The target was ribonuclease P protein component 4 from Cuniculiplasma, a subunit of the enzyme that trims the 5′ ends of precursor tRNAs. The sequence used may represent only one domain of the protein.

Target sequence: MKPNKNETRNVALKRIDYLYNLMNSESVVPKSEIVKQIEKLSVRFDITLSKNIKRSYCKNCKYPYEHNYRLRIKKGKVLVTCLNCNNIRRFDISH

The binder was a nanobody (VHH) of 113 residues, numbered here sequentially rather than by an antibody convention.

Starting design: DVQLQASGGGSVQAGGSLRLSCVASQNIFDIDIMGWYRQVPGSQRERVALILGTLIIYAGSVEGRFTISRDNAKNSIYLQMNNLKPEDSAVYYCRAKDGGDYWGQGTQVTVSS

Folding the sequences together gives this model.
């Protein structure tokens, strides 16, 4: 008997939570592979990731920011530089 | 629309502490940017602290003394203000920005020397 889509989506949500916690712990699994797995689950099961998850890693290299980032504020924007790949991401905070 | 309610302001002597709270009145569990600003009458509103997901930025004048935190289960952010100085006196506003730009009504902080 196959679970319906809502049941499999709920399992995927729990798996994403598990992977996010694993990303923040000491693990032998490369953290960029954990992030890629989170993204695959998100796409496969049509799950919108929370901002806490989306903003925790670099979208260019898929490594968690952790302590490997620099923040600057310039002209009404927050500039987030990934220190792993030097990609810069910008967020508007102007008023 | 998101409504924000700031509380926890008051009067303290220099060196004292206060904790501000900001509660969203509607379910916001995925806000891009939240934070605290402050304003003294006659001046522009200045940024105090921001949260962008897990990333945190402080104004230089408060770094080391103020701590911003977020409780997603309570739809709340907090500002722990330690070692307060008279120049910290202001109306403090919380802000949420994610497509829309929403501000709380403010809470007065007064620090006497």
């Amino acid at each position: 008997m196959k679970p319906n889509k809502n049941e499999t989506r709920n399992v995927a949500l729990k798996r994403i939570d598990y992977l996010y916690n694993l990303m923040n712990s000491e693990s032998v699994v490369p953290k960029s592979e954990i992030v890629k797995q989170i993204e695959k689950l998100s796409v496969r099961f049509d799950i919108t990731l929370s901002k806490n998850i989306k903003r925790s890693y670099c979208k260019n290299c898929k490594y968690p920011y952790e302590h490997n980032y620099r923040l600057r504020i310039k002209k009404g924007k927050v500039l987030v530089t990934c220190l792993n790949c030097n990609n810069i991401r910008r967020f508007d905070i102007s008023h | 629309d998101v409504q924000l309610q700031a509380s926890g302001g008051g009067s303290v002597q220099a060196g004292g502490s206060l904790r501000l709270s900001c509660v969203a009145s509607q379910n916001i569990f995925d806000i891009d940017i939240m934070g605290w600003y402050r304003q003294v009458p006659g001046s522009q509103r200045e940024r105090v602290a921001l949260i962008l997901g897990t990333l945190i930025i402080y104004a230089g004048s408060v770094e080391g003394r103020f701590t911003i935190s977020r409780d997603n289960a309570k739809n709340s952010i907090y500002l722990q203000m330690n070692n307060l100085k008279p120049e910290d006196s202001a109306v403090y506003y919380c802000r949420a920005k994610d497509g829309g730009d929403y501000w709380g009504q403010g809470t007065q902080v007064t620090v006497s020397s």

The site on the target comprised a polar helical segment (Lys51, Asn52, Arg55), a largely hydrophobic face of strands (including Tyr69, Leu71, Ile73, Val78, Val80 and Phe91), and neighbouring loops and the chain end. Initially, the binder's CDR2 lay against the strands, its Asp32 formed a salt bridge with target Arg55, and its Arg95 and Lys97 engaged the target's C-terminal residues. All structures and effects on binding were computed, and none was measured. Each variant was made from the running best and compared with it.

## Variant 1: I56P and I57L

The CDR2 mutations I56P and I57L were expected to enhance affinity greatly. Pro56 only grazed the target, as isoleucine had, while Leu57 kept contact with target Leu71 and Ile73 and exchanged Val78 for Arg72. Further away, CDR1 gained backbone hydrogen bonds to target Lys51, whose salt bridge passed from binder Asp98 to Asp32. Proline restricts the backbone and may have helped reseat the binder, although neither mutation was tested alone. This variant became the running best.

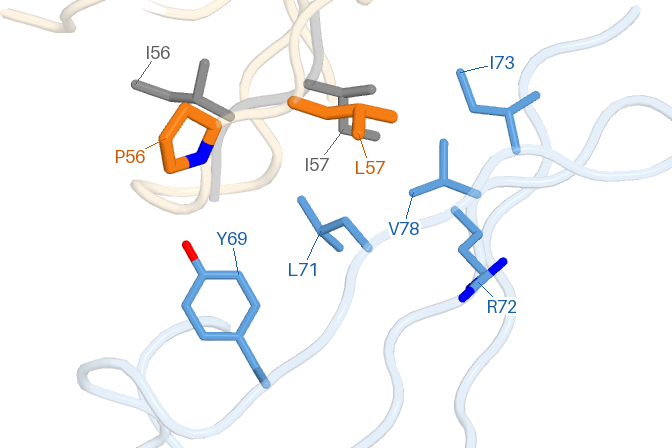
I56P and I57L near target Tyr69, Leu71, Arg72 and Ile73, with old side chains in gray, new ones in orange and target residues in blue. Each close-up shows one of several predicted models, with close polar atoms joined by dashes; the text goes by what most predictions agree on, which may be fewer bonds.

## Variant 2: F29L and G53L

A large loss of affinity was predicted for F29L with G53L. In CDR1, residue 29 moved from target Ser50 and Lys51 to Asn52 and Arg55. In CDR2, Leu53 packed against target Arg55 and Phe91, where glycine had made little contact. Binder Asp30 and Asp32 both let go of target Lys51, suggesting that the added packing came at the cost of displacing CDR1.

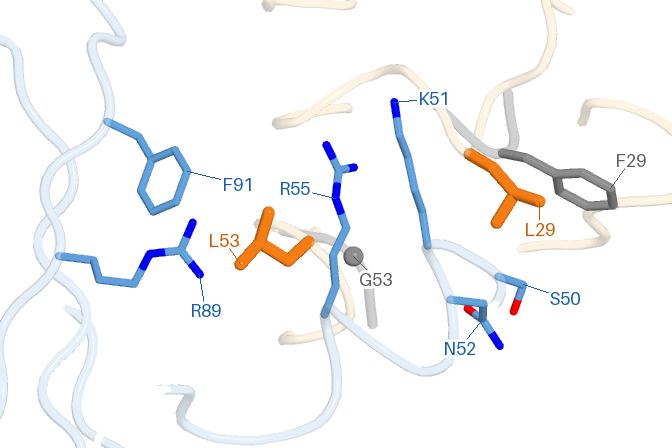
F29L and G53L beside target Ser50, Lys51, Asn52, Arg55 and Phe91.

## Variant 3: D32E and G53V

Together, D32E and G53V were expected to reduce affinity. Glu32 preserved the salt bridges to target Lys51 and Arg55, and Val53 packed against the same helix. However, the backbone hydrogen bond between binder Phe29 and target Lys51 disappeared, as did helix packing by binder Leu52 and Thr54. The larger side chains may have held the loops away from the helix.

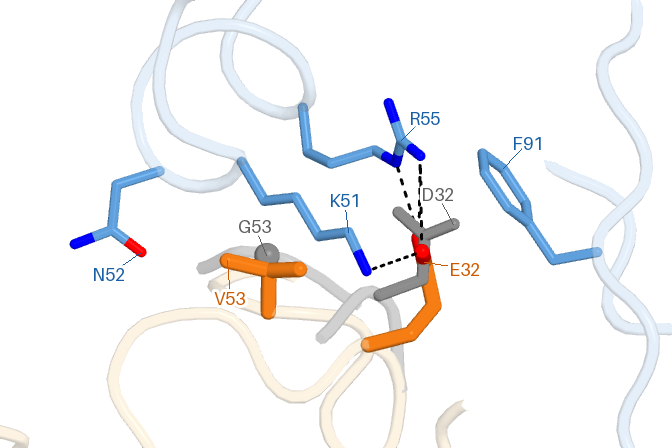
D32E and G53V with target Lys51, Asn52, Arg55 and Phe91.

## Variant 4: L55F and K97Y

The pair L55F and K97Y was expected to reduce affinity sharply, and no reliable complex emerged. Binder Leu55 had rested on target Tyr65 and Tyr69, while Lys97 in CDR3 had paired with target Asp92. Tyrosine cannot supply that positive charge, and phenylalanine may have fitted poorly, but the new contacts could not be assessed.

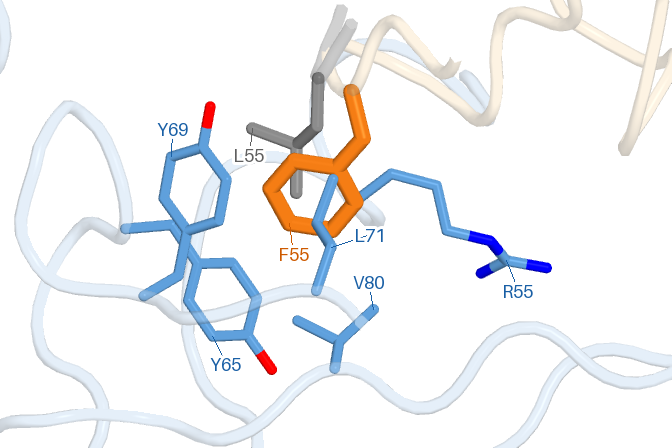
L55F near target Tyr65, Tyr69 and Leu71.

## Variant 5: D32E and L55K

Combining D32E with L55K lowered the expected affinity considerably. Glu32 kept its salt bridge to target Arg55 but traded Lys51 for Arg89, and binder Phe29 again lost its backbone bond to Lys51. Lys55 hydrogen-bonded to the backbone of target Tyr69 and touched Leu71, but left Tyr65. Placing a charge on this hydrophobic surface probably carried a desolvation cost.

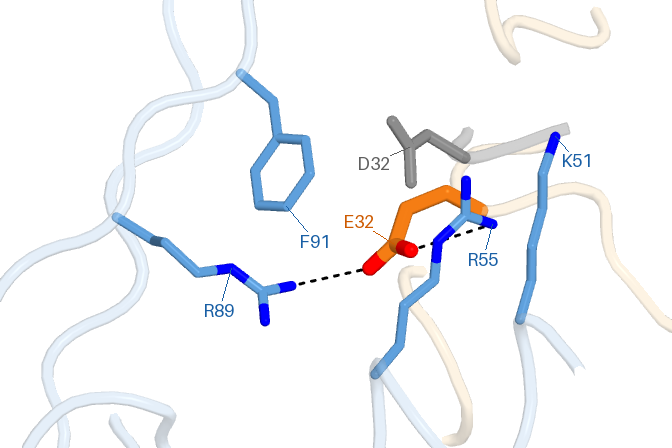
D32E among target Lys51, Arg55, Arg89 and Phe91.

## Variant 6: D32I and K97R

With D32I and K97R, affinity was expected to fall steeply, and the binder could not be placed with confidence. Isoleucine removed the charge that had paired with target Lys51 and Arg55. Arginine could in principle still pair with target Asp92, making D32I the likelier cause, though this remained an inference.

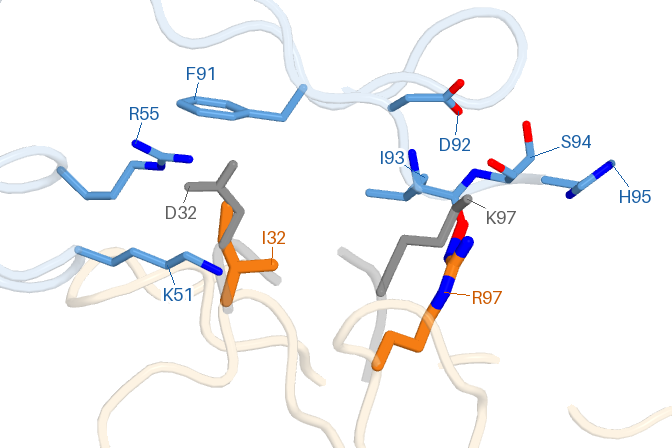
D32I and K97R with target Lys51, Arg55, Asp92 and Ile93.

## Variant 7: D30Q and T54G

The mutations D30Q and T54G were expected to enhance affinity. Binder Asp30 had bonded to target Lys51 through its backbone, whereas the longer, neutral Gln30 packed on target Thr48 and hydrogen-bonded to the backbone of Leu49. Gly54 gave up most of threonine's contact with target Asn52, perhaps letting CDR2 turn more easily. Both mutations were carried into the new running best.

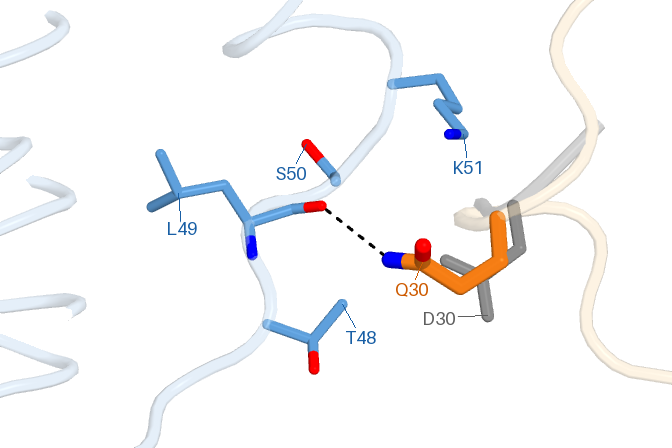
D30Q beside target Thr48, Leu49, Ser50 and Lys51.

## Variant 8: D32G and L52S

A severe reduction in affinity was expected from D32G and L52S, which yielded no dependable pose. Glycine removed the carboxylate that had bridged target Lys51 and Arg55, and serine replaced a leucine that had packed on target Arg55 and Phe91. Either loss might have unsettled the centre of the interface.

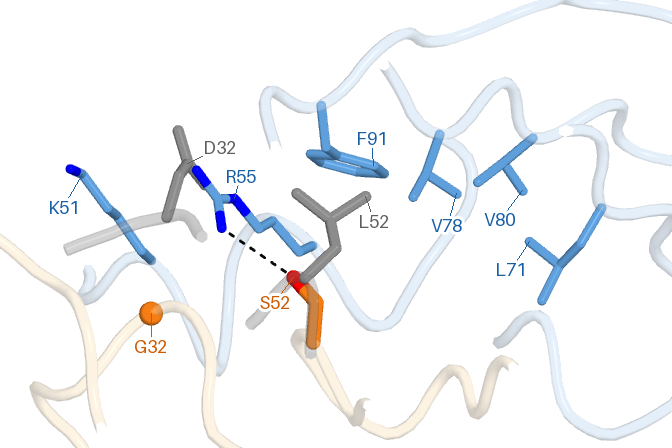
D32G and L52S facing target Lys51, Arg55 and Phe91.

## Variant 9: L55Y and R95N

Introducing L55Y and R95N was also expected to reduce affinity greatly, with the binding geometry left uncertain. Tyrosine placed a rigid ring where leucine had met target Tyr65 and Tyr69. In CDR3, asparagine was probably too short to reproduce the hydrogen bond from Arg95 to the backbone of target Ile93.

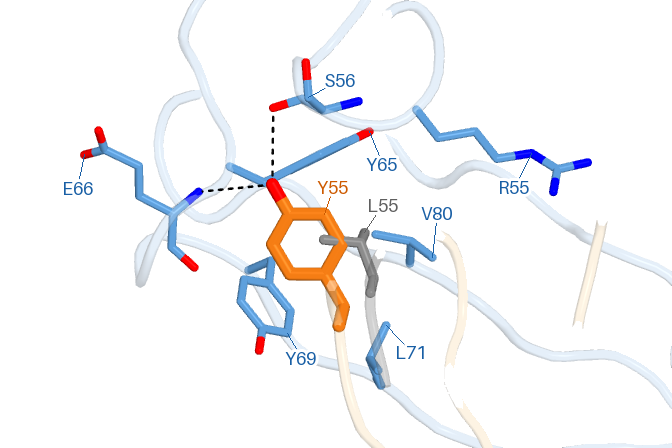
L55Y near target Tyr65, Tyr69 and Leu71.

## Variant 10: Q30W and G53S

For Q30W with G53S, the expected affinity dropped markedly, and no credible arrangement was found. Tryptophan replaced the slender amide that had reached the backbone of target Leu49, while serine added a side chain close to target Lys51, Asn52 and Arg55. Crowding at either position was plausible but could not be confirmed.

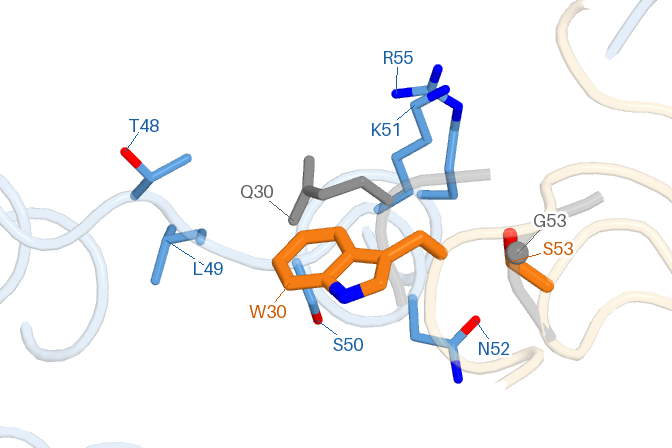
Q30W and G53S along target Thr48, Leu49, Lys51, Asn52 and Arg55.

## Variant 11: Q30L and L52F

Q30L and L52F were expected to reduce affinity substantially. Leu30, lacking an amide, lost the bond to target Leu49 and only brushed that loop. Phe52 extended leucine's packing to target Leu71, Val78 and Val80. Meanwhile, binder Lys97 lost its salt bridge to target Asp92, and framework Arg70 its hydrogen bond to target Asn52. The wider hydrophobic contact apparently did not repay these polar losses.

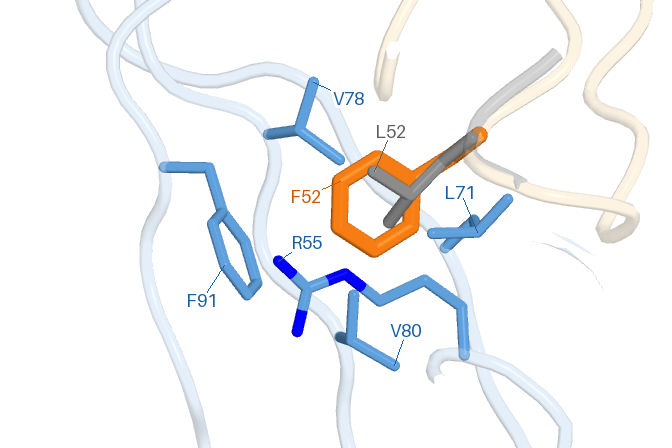
L52F against target Arg55, Leu71, Val78, Val80 and Phe91.

## Variant 12: L52Y and G54N

Lower affinity was expected for L52Y with G54N. Tyr52 covered the same enlarged patch as phenylalanine had, and Asn54 gained a hydrogen bond to target Tyr20. The links from binder Arg70 to target Asn52 and from binder Lys97 to target Asp92 broke again, hinting that a ring at position 52 shifted the binder.

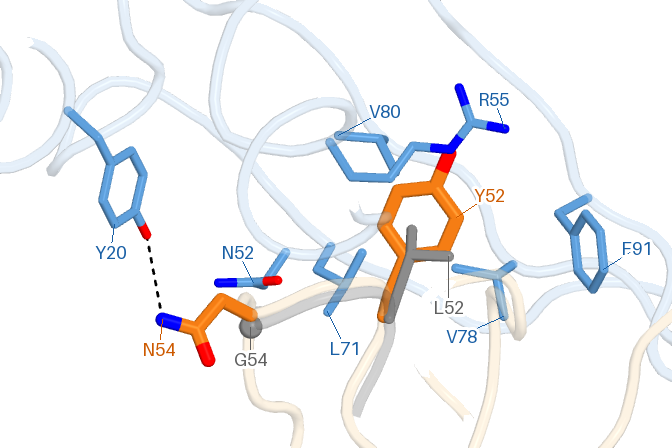
L52Y and G54N with target Tyr20, Asn52, Arg55, Val80 and Phe91.

## Variant 13: F29S and D101S

F29S together with D101S was expected to enhance affinity. Ser29 gave up phenylalanine's packing on target Ser50 but kept the backbone bond to Lys51. In CDR3, Asp101 had scarcely reached target His95, and Ser101 made no lasting contact. Elsewhere, binder Leu55 gained packing on target Leu71, and binder Arg95 bonded to the backbone of target Ser94. The benefit therefore seemed indirect, and this variant became the running best.

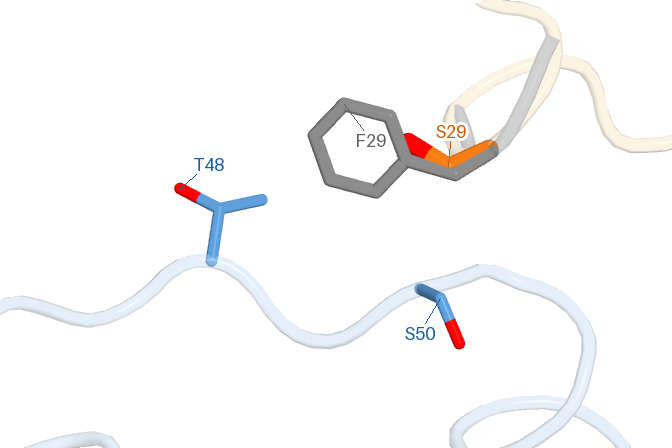
F29S beside target Thr48 and Ser50.

## Variant 14: L52F and L57F

The double mutation L52F and L57F was expected to reduce affinity. Phe52 added contact with target Val80, whereas Phe57 met the same target residues as leucine, Leu71 and Ile73. Binder Leu55 lost its packing on Leu71, so the rings may have disturbed the fit of CDR2 along the strands.

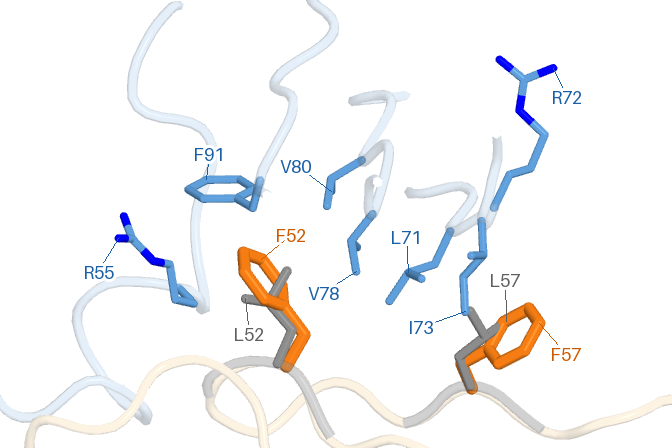
L52F and L57F over target Leu71, Ile73, Val80 and Phe91.

## Variant 15: L52V and G53T

Affinity was expected to be much weaker with L52V and G53T. The shorter Val52 left target Arg55 and packed on Val78 and Phe91, while Thr53 also settled on Phe91. Binder Ser29 and Gln30 lost their hydrogen bonds to target Lys51 and Leu49. As in earlier variants, a side chain at position 53 accompanied a loosening of CDR1.

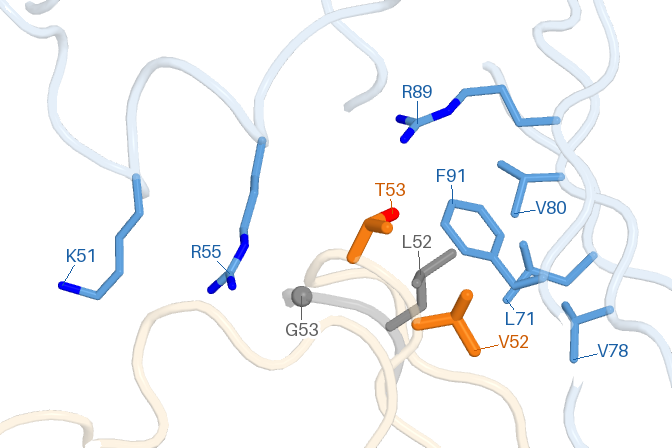
L52V and G53T near target Lys51, Arg55, Val78 and Phe91.

## Variant 16: I31L and P56G

I31L and P56G reduced the expected affinity. Both positions stayed marginal, with residue 31 near target Lys51 and residue 56 near target Tyr69 and Leu71. CDR3 gained bonds to the backbone of target His95, but binder Leu52 and Arg70 lost their contacts with the target helix. Direct contacts did not explain the result, though glycine may have made CDR2 too flexible.

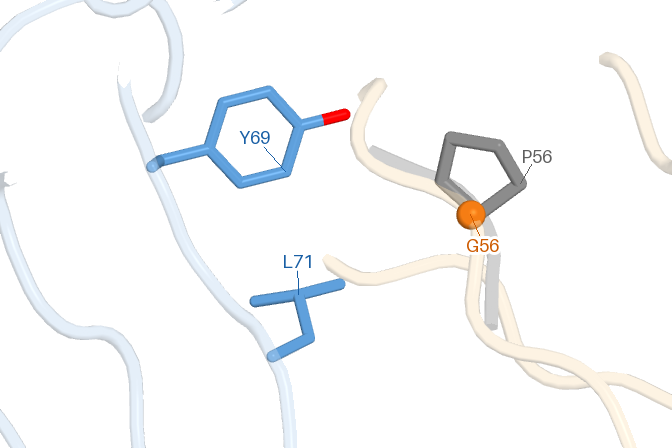
P56G near target Tyr69 and Leu71.

## Variant 17: Q30D and S101D

Restoring the original aspartates through Q30D and S101D was expected to reduce affinity. Asp30 exchanged glutamine's bond to target Leu49 for a backbone bond to Lys51, and Asp101 only skimmed target Ser94. This agreed with the earlier gains on removing these charges, without showing which mattered more.

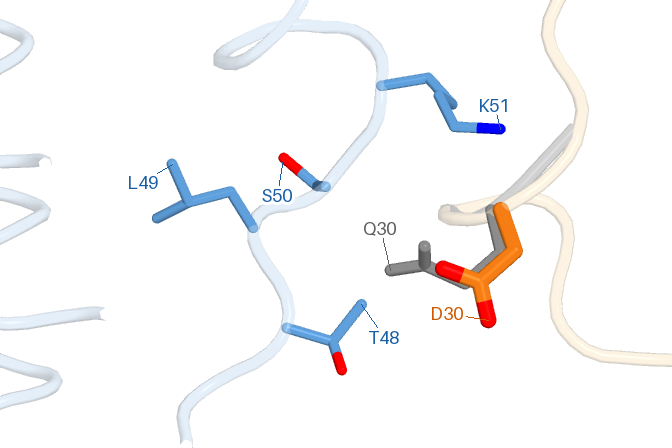
Q30D beside target Thr48, Leu49, Ser50 and Lys51.

## Variant 18: L50D and G54S

A decline in affinity was predicted for L50D with G54S. Binder Leu50 had packed on target Val78, whereas Asp50 lay against Ile93, a hydrophobic neighbour offering no partner for its charge. Ser54 formed a hydrogen bond to the backbone of target Asn52, but this was apparently insufficient compensation.

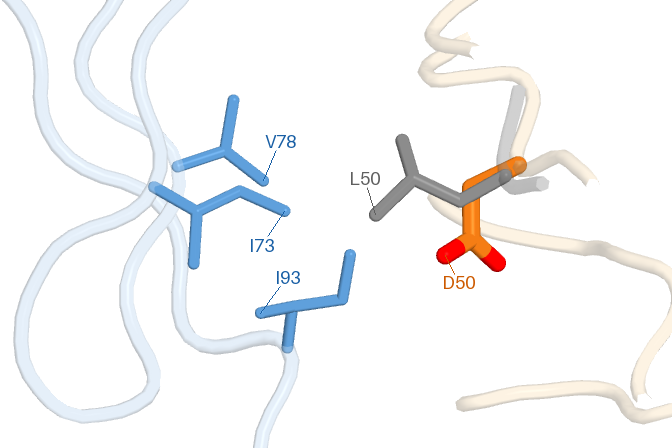
L50D among target Ile73, Val78 and Ile93.

## Variant 19: L50V and S101A

L50V and S101A were expected to leave affinity essentially unchanged, and the running best was retained. Val50 shifted from target Val78 to Ile93, as aspartate had, but remained nonpolar. Ala101 made only a glancing contact with target His95. Both positions thus appeared to tolerate a small, uncharged substitute.

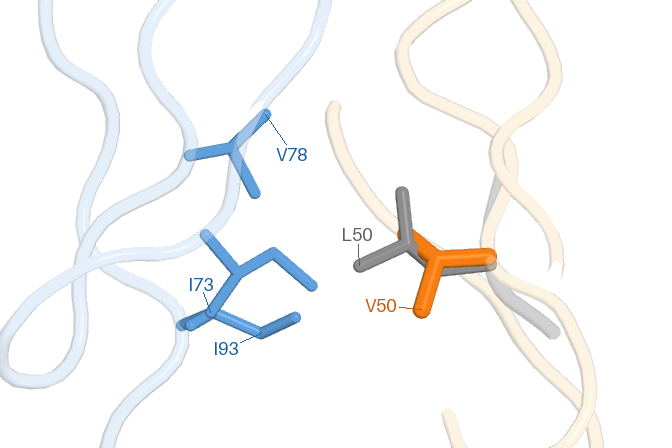
L50V among target Ile73, Val78 and Ile93.

## The resulting design

The best design overall was variant 13, carrying F29S, D30Q, T54G, I56P, I57L and D101S. Its interface was modelled with confidence, and its expected affinity was far higher than that of the starting design.

Final design: DVQLQASGGGSVQAGGSLRLSCVASQNISQIDIMGWYRQVPGSQRERVALILGGLPLYAGSVEGRFTISRDNAKNSIYLQMNNLKPEDSAVYYCRAKDGGSYWGQGTQVTVSS

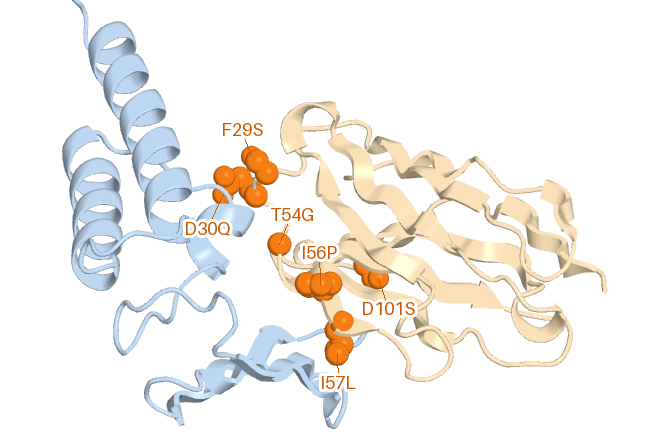
The final complex, with the target in pale blue, the binder in pale orange and side chains that differ from the start as orange spheres.

Because mutations were always paired, preferences at single positions remained inferences. At the target's helix and adjoining loop, the predictions favored aspartate at binder position 32, bridging Lys51 and Arg55, and glutamine at 30, reaching the Leu49 backbone. Binder residue 29 bonded to Lys51 through its backbone, and serine sufficed there. Framework Arg70 and Asn72 supplied hydrogen bonds to target Asn52.

On the target's hydrophobic face, the predictions favored leucines at binder positions 52, 55 and 57, covering Phe91, Tyr65, Tyr69, Leu71 and Ile73, with leucine or valine at 50. Glycines at 53 and 54 and proline at 56 appeared to suit the shape of CDR2. At the target's C-terminal end, the favored designs kept binder Arg95 for backbone hydrogen bonds and Lys97 for the salt bridge to Asp92, with a small neutral residue at 101.

The predictions argued against aromatic rings at binder positions 52, 55 and 57, shortening Leu52, any side chain at 53, charges at 50 or 55, and replacing Asp32, even with glutamate. Additional packing was repeatedly unfavorable when it came with the loss of the polar contacts around it.